Engineer: The target is a peptide deformylase from candidate phyla bacteria: MQPPLVIATIAPLYRHFAFYIFRFAFLSVFPILTGSDNPVLRRKVTNVTKVTKETLQLIKNLETTLRHVGGLGLAAPQIGVSSSVCIARFAGKLHTLINPSITWKSEETDFADEGCLSLPDLTVTVERPTKITVKYLDARGRPQERRLTGWDARVVQHETDHLRNILICDFPQISGTAVHVLPSSAEVV

The starting design is an 85-residue minibinder: QDDFDLDLFNFDANMSPEDAKELLKLLEEYFEQFVKLFDRYEAALDDDDDYDDDTIEEIIELDEKIEKAMKKVMQLMQMLFKLAQ

Folding the sequences together gives this model.
Amino acid sequence: MQPPLVIATIAPLYRHFAFYIFRFAFLSVFPILTGSDNPVLRRKVTNVTKVTKETLQLIKNLETTLRHVGGLGLAAPQIGVSSSVCIARFAGKLHTLINPSITWKSEETDFADEGCLSLPDLTVTVERPTKITVKYLDARGRPQERRLTGWDARVVQHETDHLRNILICDFPQISGTAVHVLPSSAEVV
Amino acid sequence: QDDFDLDLFNFDANMSPEDAKELLKLLEEYFEQFVKLFDRYEAALDDDDDYDDDTIEEIIELDEKIEKAMKKVMQLMQMLFKLAQ
């Protein structure tokens, strides 16, 4: 098939496909709310009592936004929704956490540099437990309990802090260099 | 119905007219599948009956299937676009 005929054949399908992509993805990349004083980032969130179509739409909005901006997680307050929902990458994939609760933390801690989409250009060295147990509901509303370690534990602690109105700028900032256990990398969570 | 492995398909500039015809046929089949999944997805979202577990599960399953079908369609369009250059 000659190149001009291929183009003429696929052009109508491309227009239809683009229309459906727009409708499916909503193409809604939500603005990330920024600022340590932003009132929405400090507002109390509401627990989800039941997974609804609105809950599924919120989860999709979080996923679409995170895919666009990059990072390891995103919490509903960061896109302007005061709901106890976040997404976080751990164990090699992206997970939905509804009403997450950290039920156990190790006494052992470490330090790592953290960034936050809501605090652009800020990196903070944050001390956190190296291991946690977290309970939550998945996107289907089913109870989950996970033991997480290392970076996975850190990411989930960061995202659950957003649901408790805690930002990385709230952590103690000591003049001089914090002690790093391993070569640090600043990860946008 | 056999899954065509697009990753193994040769993208050489010497792709035959028969290869282009096969890719166009496959594109139309995957696009039709995508449209059908999307229509079911929109119908499930527009249902006035709120929030039973079966409807929630159906929406989640359709979302996953739609994402897979979208990736296949995008791959096929990219292959055909390269052929048209």

How does it sit?

Analyst: It finds no dependable position on the target. Every structure and binding effect here is computed, not measured.

Engineer: Give me a call on arginine in place of the binder's Ile56 and serine in place of Met77: keep, cut, or indifferent?

Analyst: Cut; predicted binding worsens. Both swaps make the binder's second helix more polar, but neither version docks reliably, so contacts can't explain the loss.

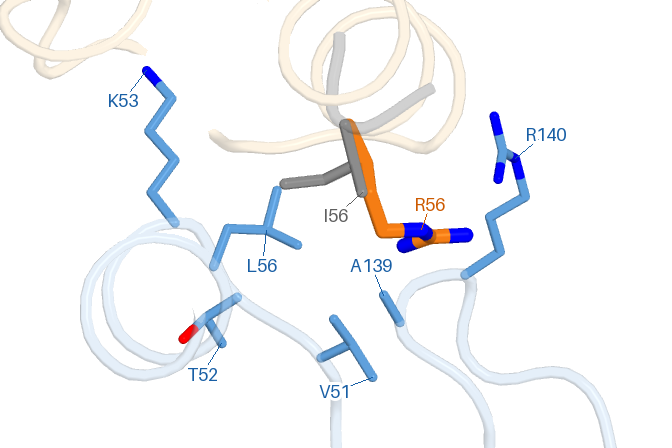
Arginine in place of Ile56, with target Val51, Leu56 and Arg140; the old side chain is gray, the new one orange and the target's residues blue. Each close-up shows one of several predicted models, with close polar atoms joined by dashes; only those that persist from model to model count as bonds in the text.

Engineer: What's the binding verdict on isoleucine in place of Phe31 and histidine in place of Phe38?

Analyst: Indifferent: no real predicted change. These first-helix swaps leave the binder's placement unresolved, and the starting design remains the incumbent.

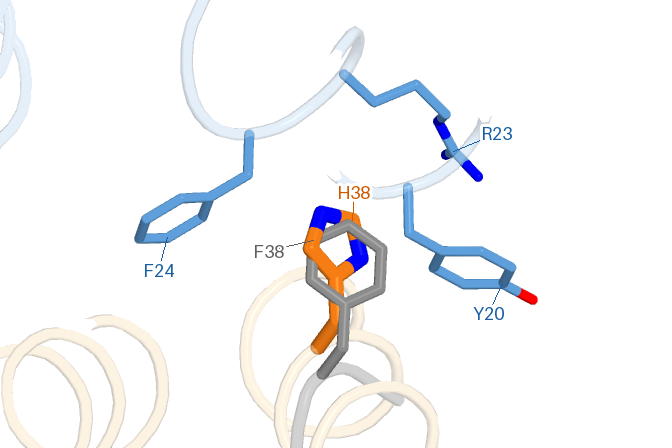
Histidine in place of Phe38, with target Tyr20, Arg23 and Phe24.

Engineer: Do isoleucine in place of Leu24 and tryptophan in place of Glu67 strengthen binding?

Analyst: Yes, predicted binding strengthens, and both carry forward. A credible complex appears. Ile24, on the first helix, meets target Met1, Thr9 and Ile10, while Trp67, on the second, rests against target Phe24 and Arg67. A broad ring plausibly suits that aromatic neighbor better than a carboxylate, though neither swap is tested alone.

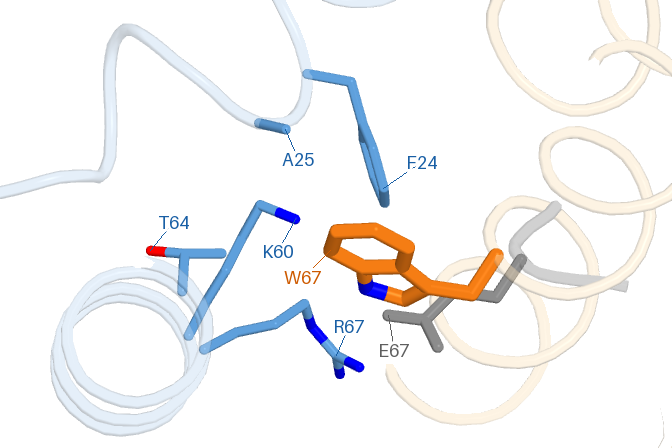
Tryptophan in place of Glu67, with target Phe24, Thr64 and Arg67.

Engineer: Keep or cut leucine in place of both Phe31 and Ile66?

Analyst: Indifferent; predicted binding is flat, so the incumbent stays. Leu31 holds target Leu13 and Phe17 but gives up His16, and Leu66 still reaches target Phe24. Both positions seem to tolerate another hydrophobic shape.

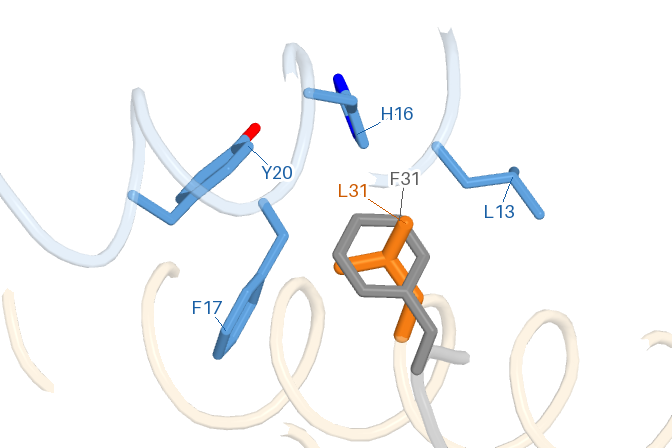
Leucine in place of Phe31, with target Leu13, His16 and Phe17.

Engineer: What's the verdict on methionine in place of Ile24, isoleucine in place of Val35, glutamate in place of Tyr41 and aspartate in place of Trp67?

Analyst: Unfavorable: much weaker predicted binding, and the docking becomes uncertain. In the incumbent, Ile24 meets the target's N-terminal stretch, Val35 its Tyr20, and both Tyr41 and Trp67 its Phe24. Exchanging those two rings for acids is the likeliest problem, but four swaps share the blame.

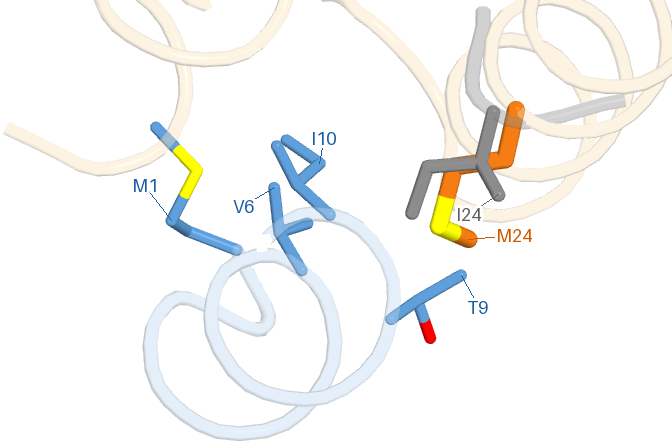
Methionine in place of Ile24, with target Met1, Thr9 and Ile10.

Engineer: Does binding strengthen with isoleucine in place of Ala20, tyrosine in place of Phe38, asparagine in place of Asp63 and glycine in place of Ala84?

Analyst: Yes, it is predicted to, and all four join the incumbent. Tyr38 keeps the ring contacts with target Tyr20 and Phe24 and adds a hydrogen bond to Arg23. Asn63 gives up a salt bridge to target Lys60 but also ends a like-charge pairing with target Glu63. Ile20, like the alanine, just grazes target Val6, and Gly84 loosens contact around target Pro3, Val6 and Ile7. The hydrogen bond and relieved repulsion may both contribute.

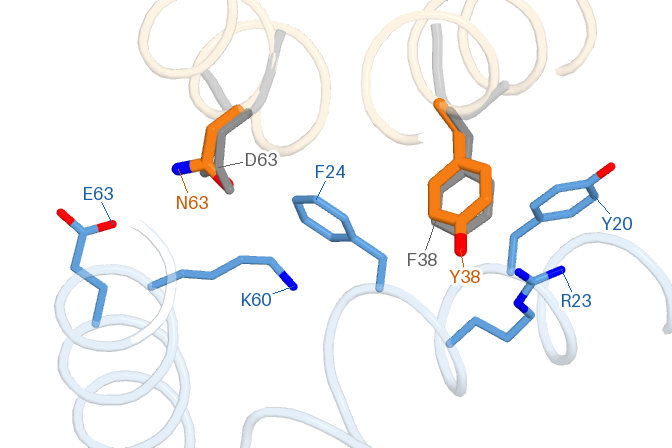
Tyrosine in place of Phe38 and asparagine in place of Asp63, with target Tyr20, Arg23, Lys60 and Glu63.

Engineer: Your call on aspartate in place of Glu57 and arginine in place of Glu61?

Analyst: Indifferent; computed binding is level, and neither is adopted. The shorter Asp57 loses some packing but preserves the salt bridge to target Arg140. Glu61 only brushes that arginine and Arg61 has no lasting partner, so position 61 looks peripheral.

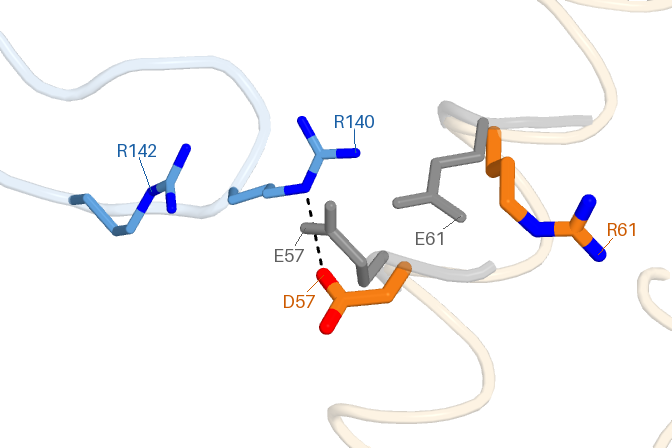
Aspartate in place of Glu57 and arginine in place of Glu61, with target Arg140 and Arg142.

Engineer: What's the verdict on methionine in place of Ile66 and leucine in place of Trp67?

Analyst: Unfavorable: predicted binding is far weaker. Both still touch target Phe24, but Leu67 misses the tryptophan's other partners, Ala25 and Arg67. Elsewhere, some contacts form while others go, including binder Tyr41's with target Phe24. Position 67 probably needs a broad ring, although the methionine may contribute.

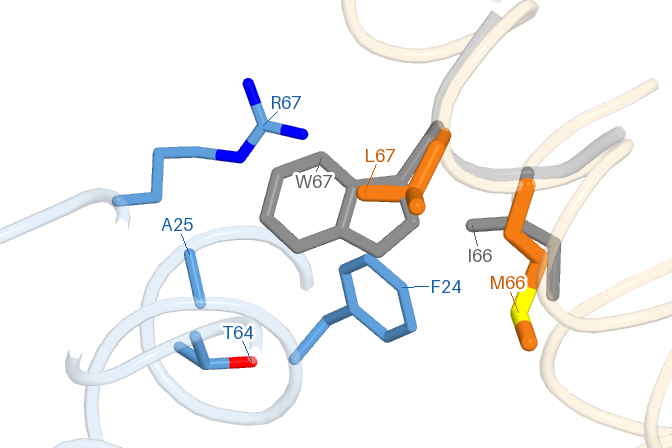
Leucine in place of Trp67 and methionine in place of Ile66, with target Phe24, Ala25 and Arg67.

Engineer: Do lysine in place of Glu42 and valine in place of Asn63 strengthen binding?

Analyst: No, predicted binding gets much weaker, with no trustworthy placement. Glu42 forms a salt bridge with target Arg23, which lysine could repel. Valine also puts a nonpolar group, and a poor helix former, near target Lys60 and Glu63, where asparagine makes light contact. Either could hurt.

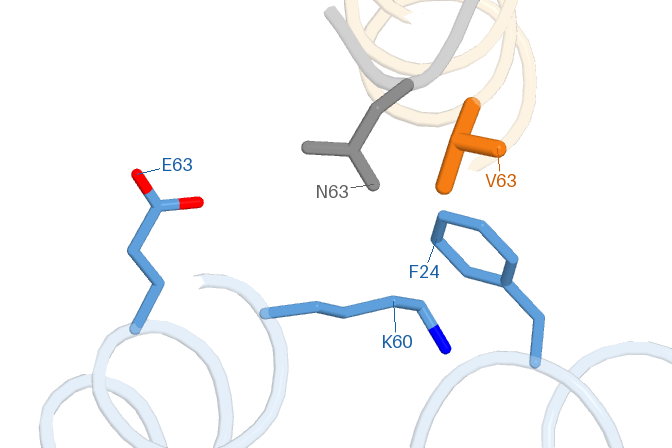
Valine in place of Asn63, laid onto the incumbent's pose, with target Phe24, Lys60 and Glu63.

Engineer: Keep or cut tyrosine in place of each of Ile24, Leu27 and Phe81, plus histidine in place of Ile60?

Analyst: Cut; predicted binding worsens sharply, and the fit becomes unreliable. The first three original residues converge on target Ile10, while Ile60 lies against target Leu56, Ala139 and Arg140. Extra bulk and polarity may disrupt these largely greasy contacts, though no single swap can be blamed.

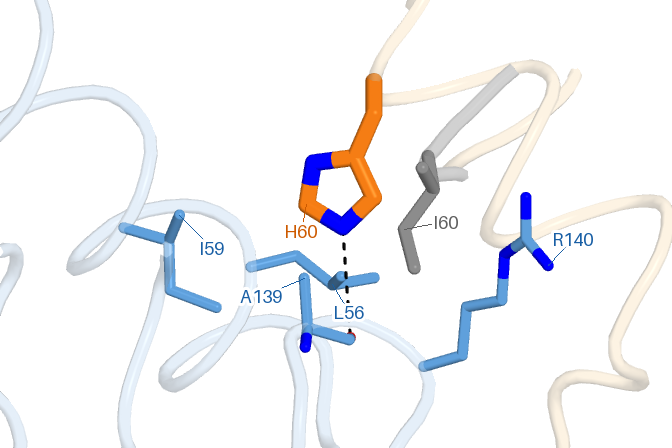
Histidine in place of Ile60, with target Leu56, Ala139 and Arg140.

Engineer: What's the verdict on histidine in place of Asp39 and serine in place of Asp48?

Analyst: Favorable: stronger predicted binding, giving a new incumbent. Asp39 has no consistent partner, whereas His39 both leans on target Tyr20 and hydrogen-bonds to it, as a polar ring can. Loop position 48 makes no lasting contact either way. Histidine is the likelier contributor, though the pair isn't separated.

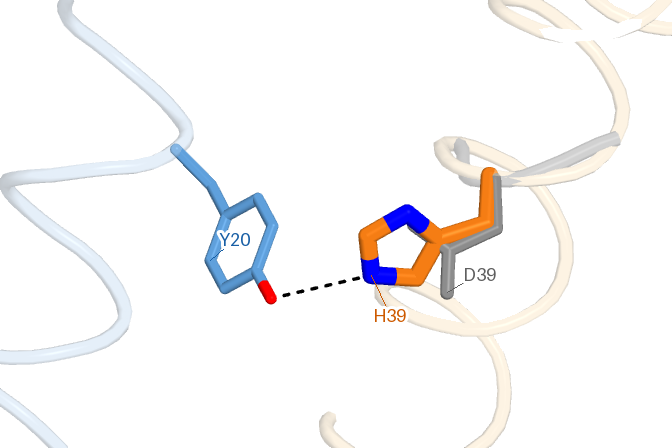
Histidine in place of Asp39, with target Tyr20.

Engineer: Does binding strengthen with phenylalanine in place of Met77 and proline in place of Leu80?

Analyst: No, predicted binding falls steeply, and no convincing complex remains. Flexible Met77 fits against target Leu13, Tyr14 and Phe17, and Leu80 covers target Val6 and Ile10. Proline probably disrupts the second helix, and a rigid ring may fit poorly at 77.

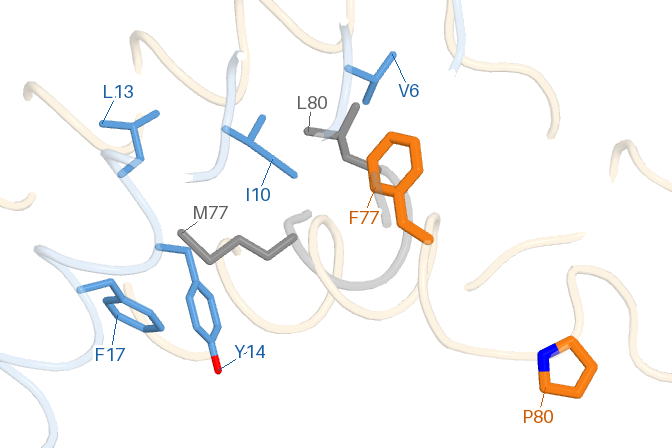
Phenylalanine in place of Met77 and proline in place of Leu80, laid onto the incumbent's pose, with target Val6, Ile10, Tyr14 and Phe17.

Engineer: Your call on alanine in place of Glu42 and glutamate in place of Ile56?

Analyst: Cut; predicted binding is far worse, and the placement is again doubtful. Alanine cannot form the salt bridge to target Arg23, and glutamate brings charge where isoleucine meets target Val51 and Leu56. Burying that charge could be costly, but the two effects are entangled.

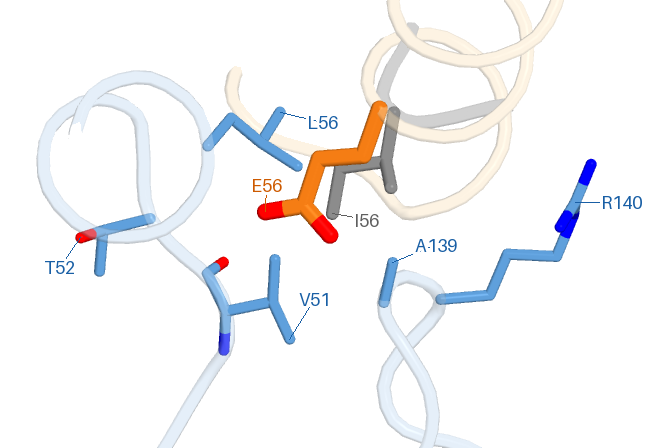
Glutamate in place of Ile56, laid onto the incumbent's pose, with target Val51 and Leu56.

Engineer: What's the verdict on isoleucine in place of Phe31 and leucine in place of Ile60?

Analyst: Favorable: predicted binding is stronger, and both carry forward. Ile31 retains target Leu13 and Phe17 but loses His16 and Tyr20. Leu60 keeps target Leu56, Ala139 and Arg140. The contacts don't explain the gain. Even binder Glu42's salt bridge disappears, so it seems dispensable here, which casts doubt on its role in the earlier losses.

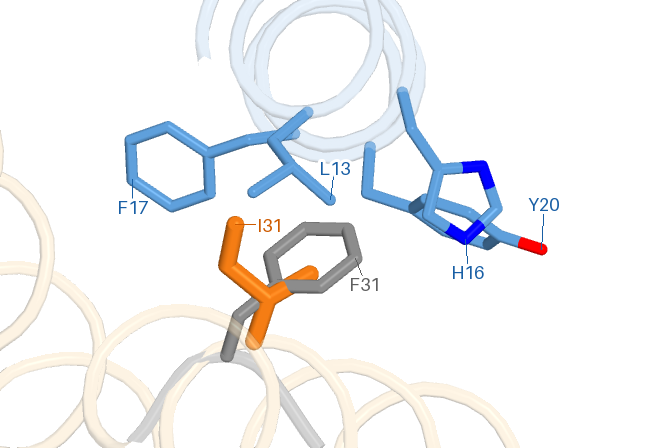
Isoleucine in place of Phe31, with target Leu13, His16, Phe17 and Tyr20.

Engineer: Do leucine in place of Met77 and isoleucine in place of Phe81 strengthen binding?

Analyst: No, predicted binding gets far weaker, and the docking loses definition. In the incumbent, Met77 rests on target Tyr14, while Phe81 only skims target Ile7 and Ile10. Such modest contacts don't explain so large a loss; branched side chains may disturb the binder's own packing.

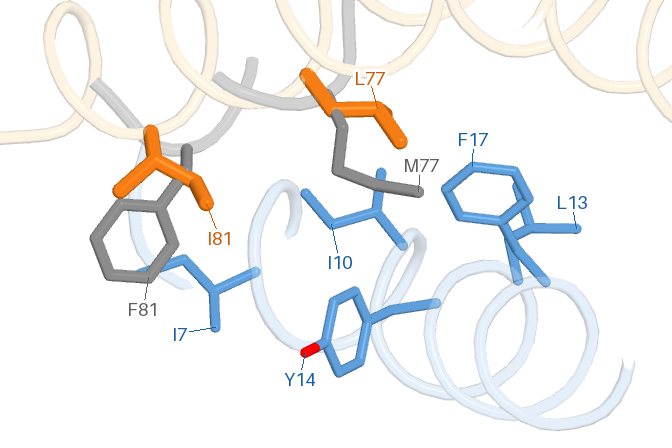
Leucine in place of Met77 and isoleucine in place of Phe81, laid onto the incumbent's pose, with target Ile7, Ile10 and Tyr14.

Engineer: Which design comes out best?

Analyst: The incumbent from step fourteen, with a well-defined interface and far stronger predicted binding than the start: QDDFDLDLFNFDANMSPEDIKELIKLLEEYIEQFVKLYHRYEAALDDSDDYDDDTIEEILELNEKIWKAMKKVMQLMQMLFKLGQ

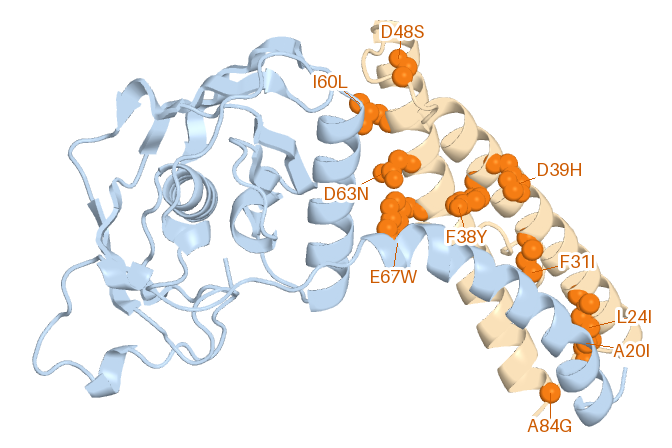
The whole final complex, with the target pale blue, the binder pale orange and side chains that differ from the start as orange spheres.

Engineer: So what does this target want from a binder?

Analyst: The predictions favor two helices covering its hydrophobic helical face. Aliphatic side chains at binder positions 24, 27, 31 and 80 cover target Ile10, Leu13 and their neighbors, with binder Phe34, Met70 and Met77 around target Phe17 and Tyr14. Target Phe24 favors aromatic company from binder Tyr41 and Trp67, and target Tyr20 and Arg23 suit hydrogen-bonding rings, Tyr38 and His39. Further along, binder Ile56 and Leu60 cover target Leu56, an acid at 57 pairs with target Arg140, and neutral, polar Asn63 avoids repelling target Glu63.

Since the swaps come in groups, individual cautions are inferences. The predictions argue against charges on hydrophobic contacts, a smaller side chain at 67, tyrosines crowded around target Ile10 and proline within a helix. They also favor keeping methionine at 77, as every step that replaces it fares worse.